# Designing a minibinder for a ferredoxin

The target is the 2Fe-2S ferredoxin of Perkinsus marinus.

Target sequence: MLSSHLRSKLPVVLGAVRGVPGLRYFSSTNHVLLNFVDSEGNAVKTVSAPVGQSLLEVAHANDIDIEAACGGQCACATCHMILPEDVFKLIPEPDEEELDMLDLAAEVTDTSRLGCQVTVIPEMDKMTIRLPSEALSQML

Starting binder: PSRFLREMMKRAKTYLERAKRAMAASGAGAEAARQRDIMILNVKLQKYQREYRKAKSERDKRMVIEIYNIARYALNLLLQ

Predicted starting complex, target first:
């Protein structure tokens, strides 16, 4: 028992409890549940996201079709995501470089961020992230 | 005015201030920044035209016109 307890200190990189039936992820500070929806609010996918990853990394790891032309370097607007207002106000404000790229994005809102610039934090558990209608409104 | 329109105005003024500074700048980095702002402003002018058509009130329409004029002036400075 004690030795298996010590081995359960695995790094968060793989979410050491990922194979546990009946998971208590909503109580873990290492992972949160994220609900991705499309521009109309229809469910796309609910995923388990490790704290410390960017929203873009989470989306790509879970096969959510987000273009990331710049590879997450804040040099394009293709990872545009719309956050809940309470989370938007909680996280650091976007810097000027992100704001310039958001100006190229279609369907920008008051709570828009680039997914590559937003890091998952425990307070994001069960939040809903809206993905804009990229194909119909892209300006580039 | 709505928060959305106020943010649009703030962004237009930011581009104008950057355009004014670009008039004094030189070098490859300054040229790249200037070309990027030209690209952004061209996109934003199209967005402002759509916002004008969507605006329901005369007050909002006038504010979008002001935002457009600021951005147009910034673009003209960069194109000199």
């Amino acid at each position: 028992m004690l030795s298996s307890h010590l081995r359960s200190k695995l790094p968060v990189v793989l979410g050491a409890v990922r194979g546990v039936p009946g998971l208590r992820y909503f109580s873990s500070t290492n992972h949160v549940l994220l609900n991705f929806v499309d521009s109309e609010g229809n469910a796309v996918k609910t995923v388990s996201a490790p704290v410390g990853q960017s929203l873009l990394e989470v989306a790509h790891a879970n096969d959510i079709d987000i273009e990331a032309a710049c590879g997450g370097q804040c040099a394009c607007a293709t990872c545009h995501m719309i956050l809940p207002e309470d989370v938007f106000k909680l996280i650091p404000e976007p810097d000027e470089e992100e704001l310039d790229m958001l100006d190229l994005a279609a369907e920008v809102t008051d709570t828009s961020r680039l997914g590559c610039q937003v890091t998952v934090i425990p307070e994001m558990d069960k939040m809903t992230i809206r993905l804009p209608s990229e194909a119909l409104s892209q300006m580039l | 005015p709505s928060r959305f329109l106020r943010e649009m105005m703030k962004r237009a003024k930011t581009y104008l201030e950057r355009a004014k500074r670009a008039m004094a700048a030189s070098g490859a980095g300054a040229e790249a920044a200037r070309q990027r702002d030209i690209m952004i402003l061209n996109v934003k002018l199209q967005k402002y035209q759509r916002e004008y058509r969507k605006a329901k009130s005369e007050r909002d329409k006038r504010m979008v016109i002001e935002i457009y004029n600021i951005a147009r002036y910034a673009l003209n400075l960069l194109l000199q």

All structures and outcomes here come from comparing computer predictions, not from measurements.

## Trial 1

What do I40Q, K44E and K47Q do on the binder's second helix?

The variant ranks far below the starting design, which remains the current lead. Originally, I40 rests against target D100 and L104, K44 forms a salt bridge with D103, and K47 hydrogen-bonds to the backbone of D103 and A105. The variant cannot be placed reliably, though glutamate beside D103 plausibly brings repulsion.

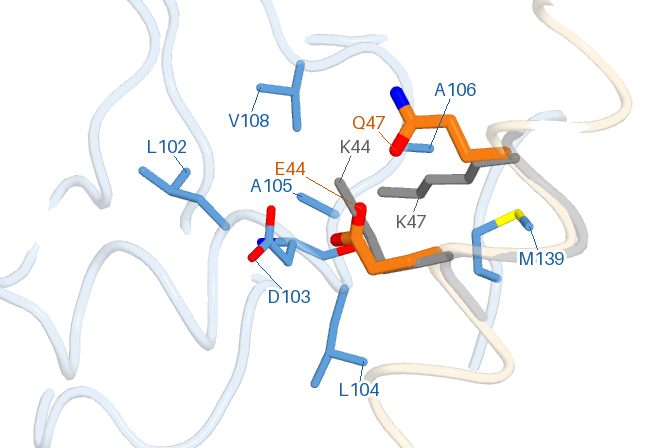
K47Q and K44E overlaid on the earlier pose near target D103 and A105, with old side chains gray, new ones orange and target residues blue. In every panel, a dashed line is a polar contact in that particular model; the text follows the consensus of the predictions, so the two can differ.

## Trial 2

How do F4Q and T14D fare on the first helix?

Predicted affinity is much lower. Binder F4 only grazes target V108 and D110, and T14 grazes E96. The new contacts are uncertain, but aspartate near the acidic E96 may be unfavorable.

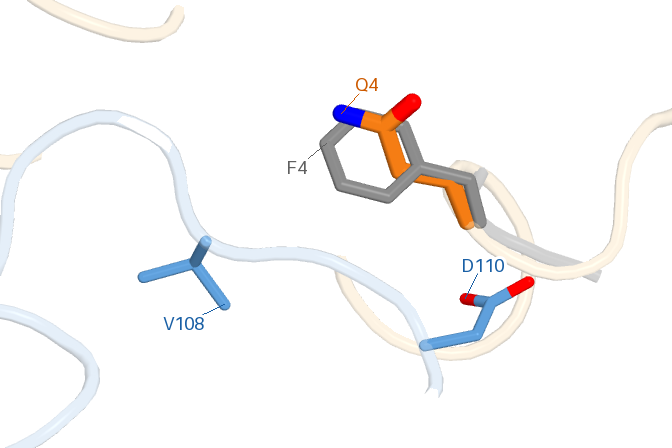
F4Q overlaid on the earlier pose beside target V108 and D110.

## Trial 3

What happens with R11K and V43F?

The pair is predicted to destabilize the complex greatly. Binder R11 bridges target E96, D100 and D103 and touches L99, while V43 meets L104. No dependable pose emerges. Lysine keeps the charge but may lack arginine's reach across several carboxylates, and phenylalanine may crowd L104.

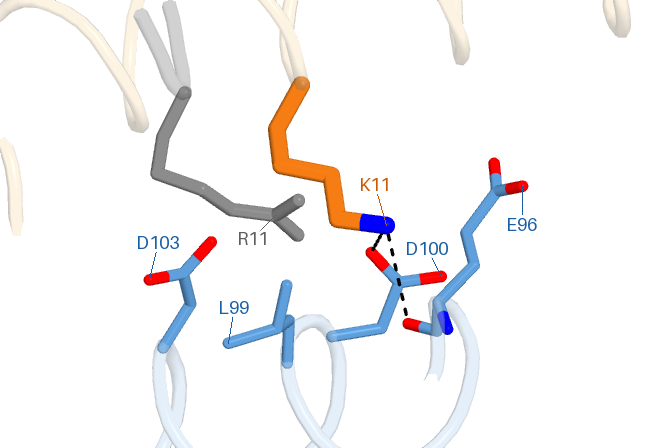
R11K with target E96, L99, D100 and D103.

## Trial 4

What about R3K and R18F, both on the first helix?

They underperform badly in silico, leaving the binder's placement unclear. Binder R3 has no steady partner, whereas R18 pairs with target E96 and D100. Phenylalanine cannot form those salt bridges, making it the likelier cause.

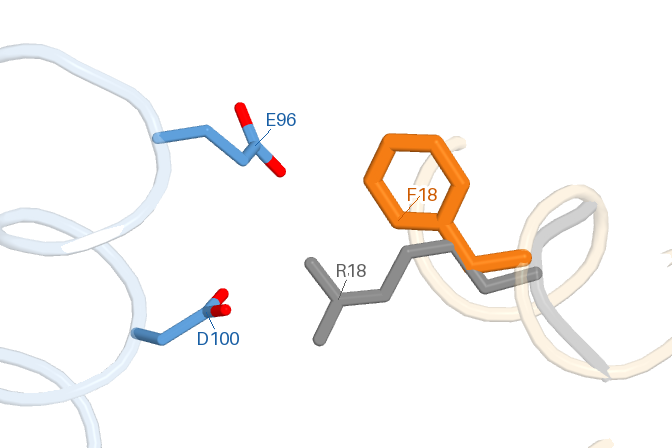
R18F superimposed on the earlier pose near target E96 and D100.

## Trial 5

Where do F4L, I40Y and K47R leave the design?

It ranks far lower, with no trustworthy pose. Binder F4 is peripheral, so the other mutations are more suspect. Tyrosine may fit poorly where I40 meets target D100 and L104, and arginine may not reproduce K47's hydrogen bonds to the target backbone.

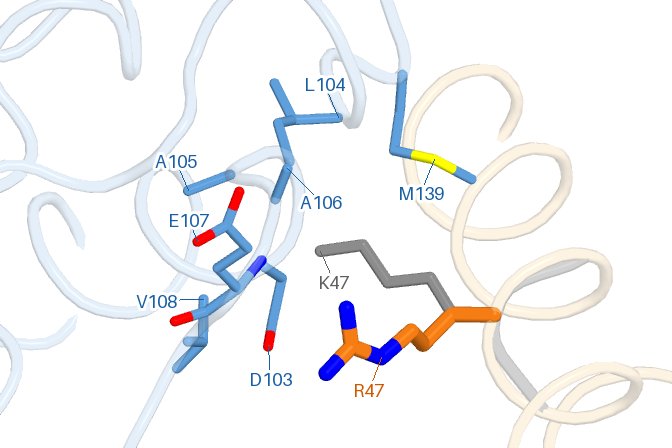
K47R overlaid on the earlier pose near target D103, L104 and A105.

## Trial 6

What is the effect of R11S with K44M?

This variant is predicted to bind much worse. Both original residues form salt bridges with target D103, and both replacements are neutral. The new geometry is unresolved, but losing positive charge opposite an acidic helix could explain the drop.

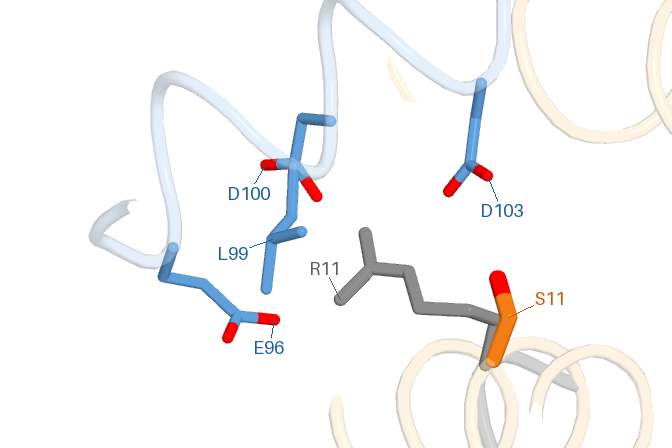
R11S superimposed on the earlier pose with target E96, L99, D100 and D103.

## Trial 7

How does the binder respond to R11D and V43N?

Its predicted affinity falls sharply, and it has no reliable placement. Aspartate reverses the charge facing target E96, D100 and D103, which probably repels them. Polar asparagine is also a less natural partner than valine for target L104.

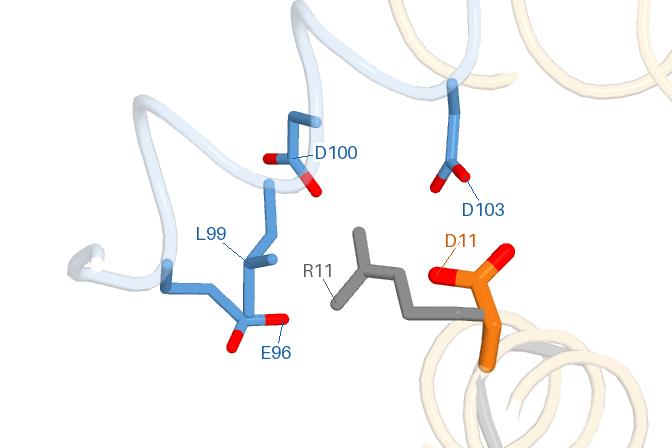
R11D overlaid on the earlier pose with target E96, L99, D100 and D103.

## Trial 8

What comes of combining R18M and K47D?

The combination ranks far below the current lead. Methionine cannot keep R18's salt bridges to target E96 and D100, and aspartate cannot donate hydrogen bonds to backbone carbonyls as lysine can. With the new pose uncertain, either loss could be responsible.

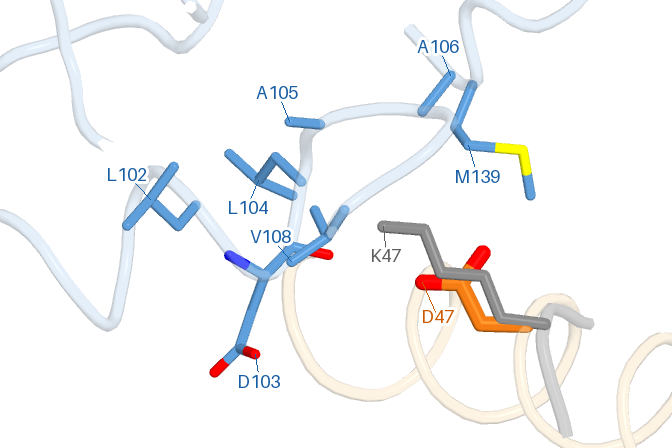
K47D laid over the earlier pose near target D103 and A105.

## Trial 9

And K47R together with E66K?

The design is predicted to bind worse, though the drop is smaller than in earlier trials. Binder E66, on the third helix, has no steady target contact. Although the variant's contacts are unclear, this suggests that lysine at 47 suits the backbone of target D103 and A105 better than arginine does.

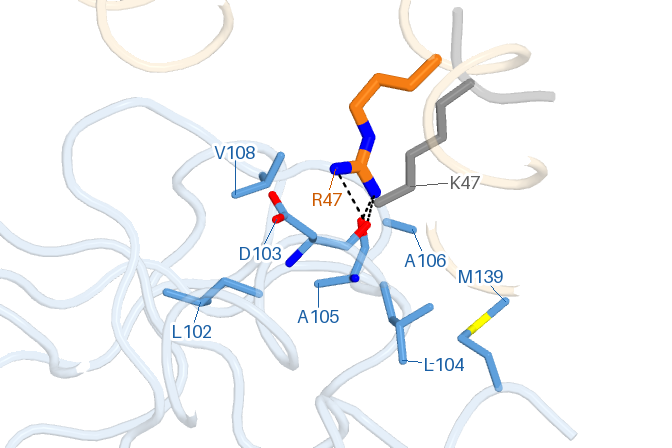
K47R beside target D103, L104 and A105.

## Trial 10

What if R18A removes an arginine and I40R adds one?

The exchange is predicted to destabilize the complex severely, and no clear pose results. Alanine gives up the salt bridges to target E96 and D100. Arginine at 40 apparently cannot compensate, perhaps because it replaces a hydrophobic contact with target L104.

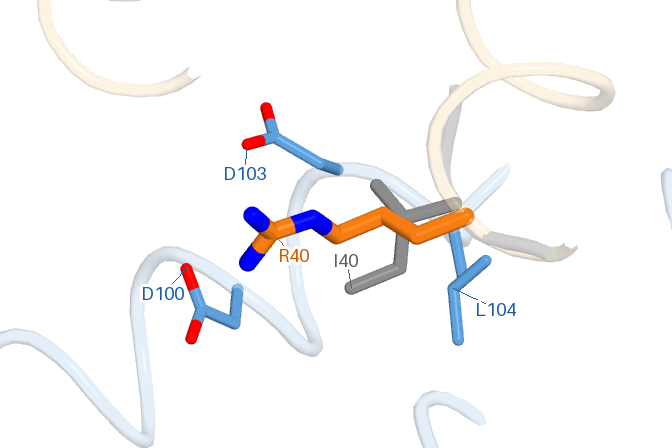
I40R overlaid on the earlier pose near target D100, D103 and L104.

## Trial 11

How do two alanine mutations, R11A and R36A, perform?

They underperform by a wide margin in silico. The original arginines converge on target D100 from different binder helices. Alanine offers neither their charge nor their length, which may be why the variant finds no convincing placement.

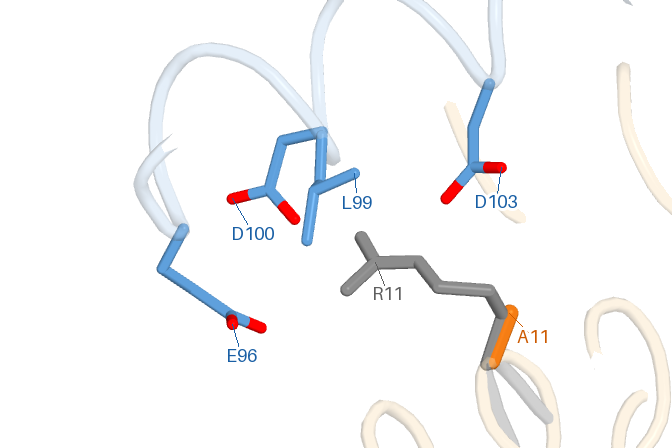
R11A superimposed on the earlier pose with target E96, L99, D100 and D103.

## Trial 12

What do E7I and Y15F do on the first helix?

Predicted affinity is higher, and this variant becomes the current lead. Binder E7 has no steady partner, but I7 lies against target D110. F15 loses tyrosine's hydrogen bonds to target D100 and D103 and only brushes them.

Elsewhere, binder R3 gains a salt bridge to target E85, and F4 settles against V108 and T109. Removing a negative charge and adding loop contacts may outweigh the lost hydrogen bonds, though neither mutation is tested alone.

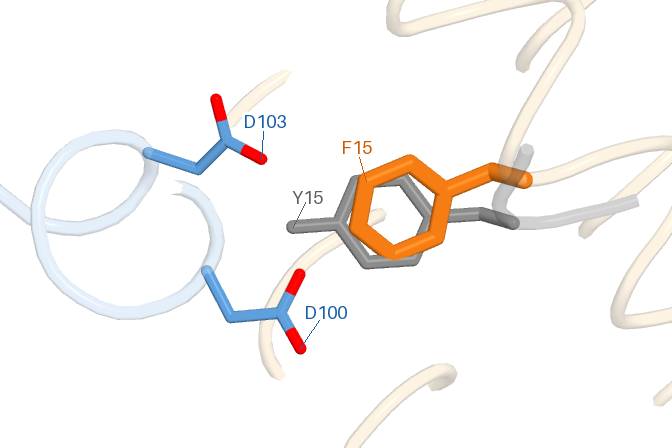
Y15F beside target D100 and D103.

## Trial 13

What follows from adding F4Y and R36M?

The variant ranks far lower, and its pose is uncertain. In the current lead, F4 contacts target V108, T109 and D110, while R36 pairs with D100. Methionine forfeits that salt bridge, and tyrosine's hydroxyl may disturb the fit against the loop.

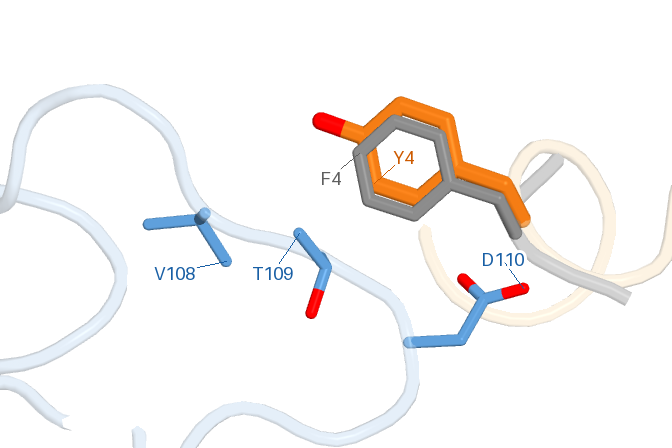
F4Y with target V108, T109 and D110.

## Trial 14

How does F4Q fare when paired with D37K?

The pair is predicted to stabilize the complex, and both mutations enter the current lead. Binder D37 sits near the like-charged target D100, whereas K37 forms salt bridges with E96 and D100. Q4 trades phenylalanine's packing for a light touch on target E107 and V108.

The pose shifts: binder K10 pairs with target D110, R11 meets V108 and F15 meets D103, while R3 loses E85 and I7 loses D110. Turning repulsion into attraction is the likeliest benefit. F4Q also appears in trial 2, so its accompanying mutations seem to matter.

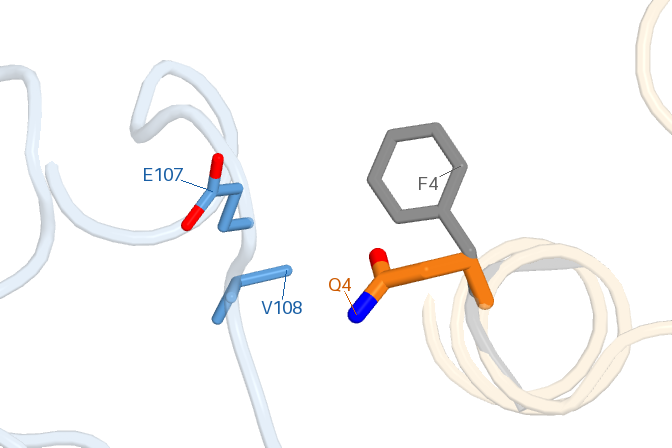
F4Q near target E107 and V108, with the old binder laid over the new pose.

## Trial 15

What if those positions change again, through Q4N and K37H?

Predicted affinity is far lower, with no reliable pose. Histidine is shorter than lysine and mostly neutral, so it probably cannot sustain the salt bridges to target E96 and D100. Asparagine shortens a side chain that only just reaches target E107 and V108.

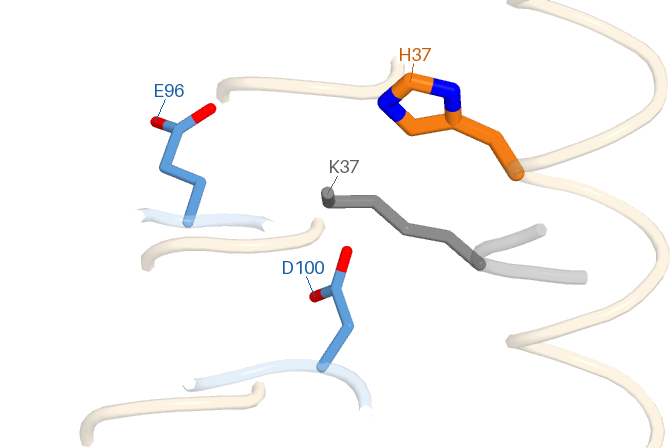
K37H with target E96 and D100.

## Trial 16

What about K37N and V43Y?

This design is predicted to bind far worse. N37 loses lysine's salt bridges and has no steady partner, while Y43 still touches target L104. Binder K10, R11 and F15 also lose their contacts with target D110, V108 and D103, respectively. The charge at 37 again seems important, although tyrosine's bulk may contribute.

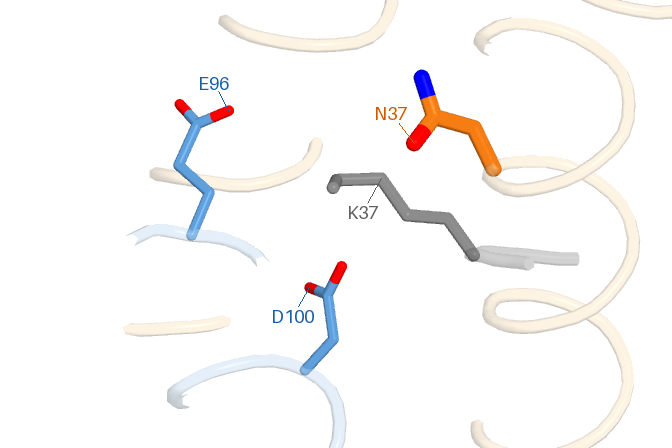
K37N with target E96 and D100.

## Trial 17

How do A33K, K44L and K54A perform on the second helix?

The variant outperforms the current lead in silico and replaces it. L44 gives up lysine's salt bridge to target D103 but lies against both D103 and L104. Binder K33 newly skims target E97, and position 54 still has no steady contact.

Binder R11 gains packing against target D103 and a hydrogen bond to the T109 backbone, and F15 meets D100. Meanwhile R18 loses its bridge to E96, and R36 loses its bridge to D100 and its contact with M101. Extra hydrophobic cover for L104 may help, but the mutations' effects cannot be separated.

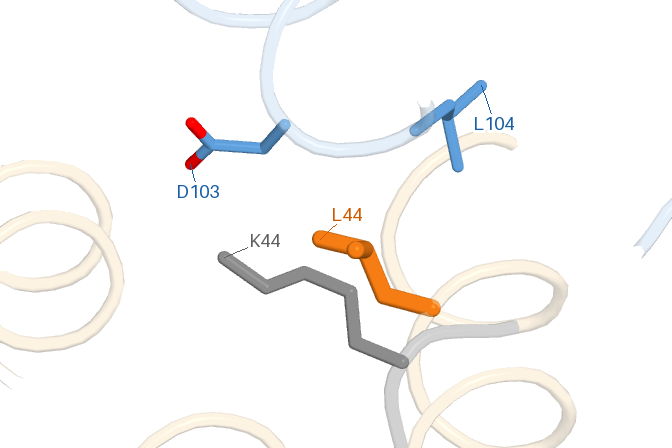
K44L beside target D103 and L104.

## Trial 18

What happens with K10R, R11L and F15K?

The variant ranks far lower and cannot be placed with confidence, so the current lead stays. Leucine cannot supply R11's salt bridge to target D103 or its hydrogen bond to T109. Lysine replaces the ring resting on target D100 and D103, while R10 could in principle still pair with D110. The loss of R11 is a plausible cause.

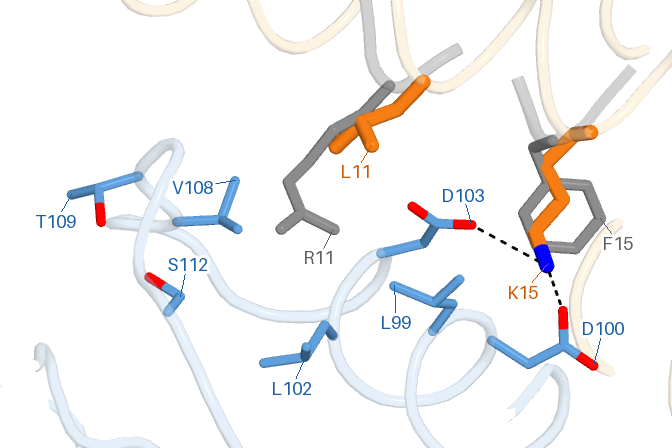
R11L and F15K near target D100, D103, V108 and T109.

## Which design ranks highest?

The design from trial 17 does, carrying F4Q, E7I, Y15F, A33K, D37K, K44L and K54A. It ranks far above the start, and its interface is predicted with confidence.

Final binder: PSRQLRIMMKRAKTFLERAKRAMAASGAGAEAKRQRKIMILNVLLQKYQREYRAAKSERDKRMVIEIYNIARYALNLLLQ

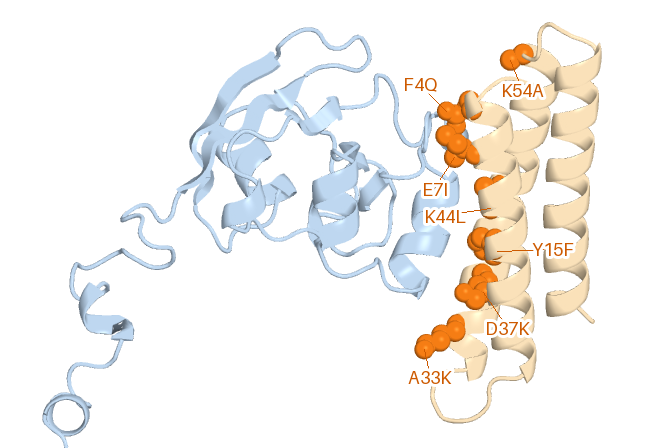
The whole final complex, with the target pale blue, the binder pale orange and side chains that differ from the start as orange spheres.

## What does this target want from a binder?

The predictions favor long, positive side chains facing the target's acidic helix. Binder R11 pairs with target D103, R18 with D100 and D103, and K37 with E96 and D100. Others donate hydrogen bonds to the target backbone: R36 to C74 and E97, and K47 to D103 and A105.

They also favor aliphatic residues around target L104, supplied by binder I40, V43 and L44, with the F15 ring against D100 and D103. Along the target's loop from E107 to D110, binder Q4 and R11 bond to the backbone, I7 provides hydrophobic packing, and K10 pairs with D110.

The predictions disfavor acidic residues facing the target's carboxylates, and polar or aromatic replacements at binder positions 40 and 43. Every variant replacing R11, R18, R36, K37 or K47 ranks lower, even those with the charge-preserving R11K or K47R. Because every trial combines mutations, these preferences for individual positions remain inferences.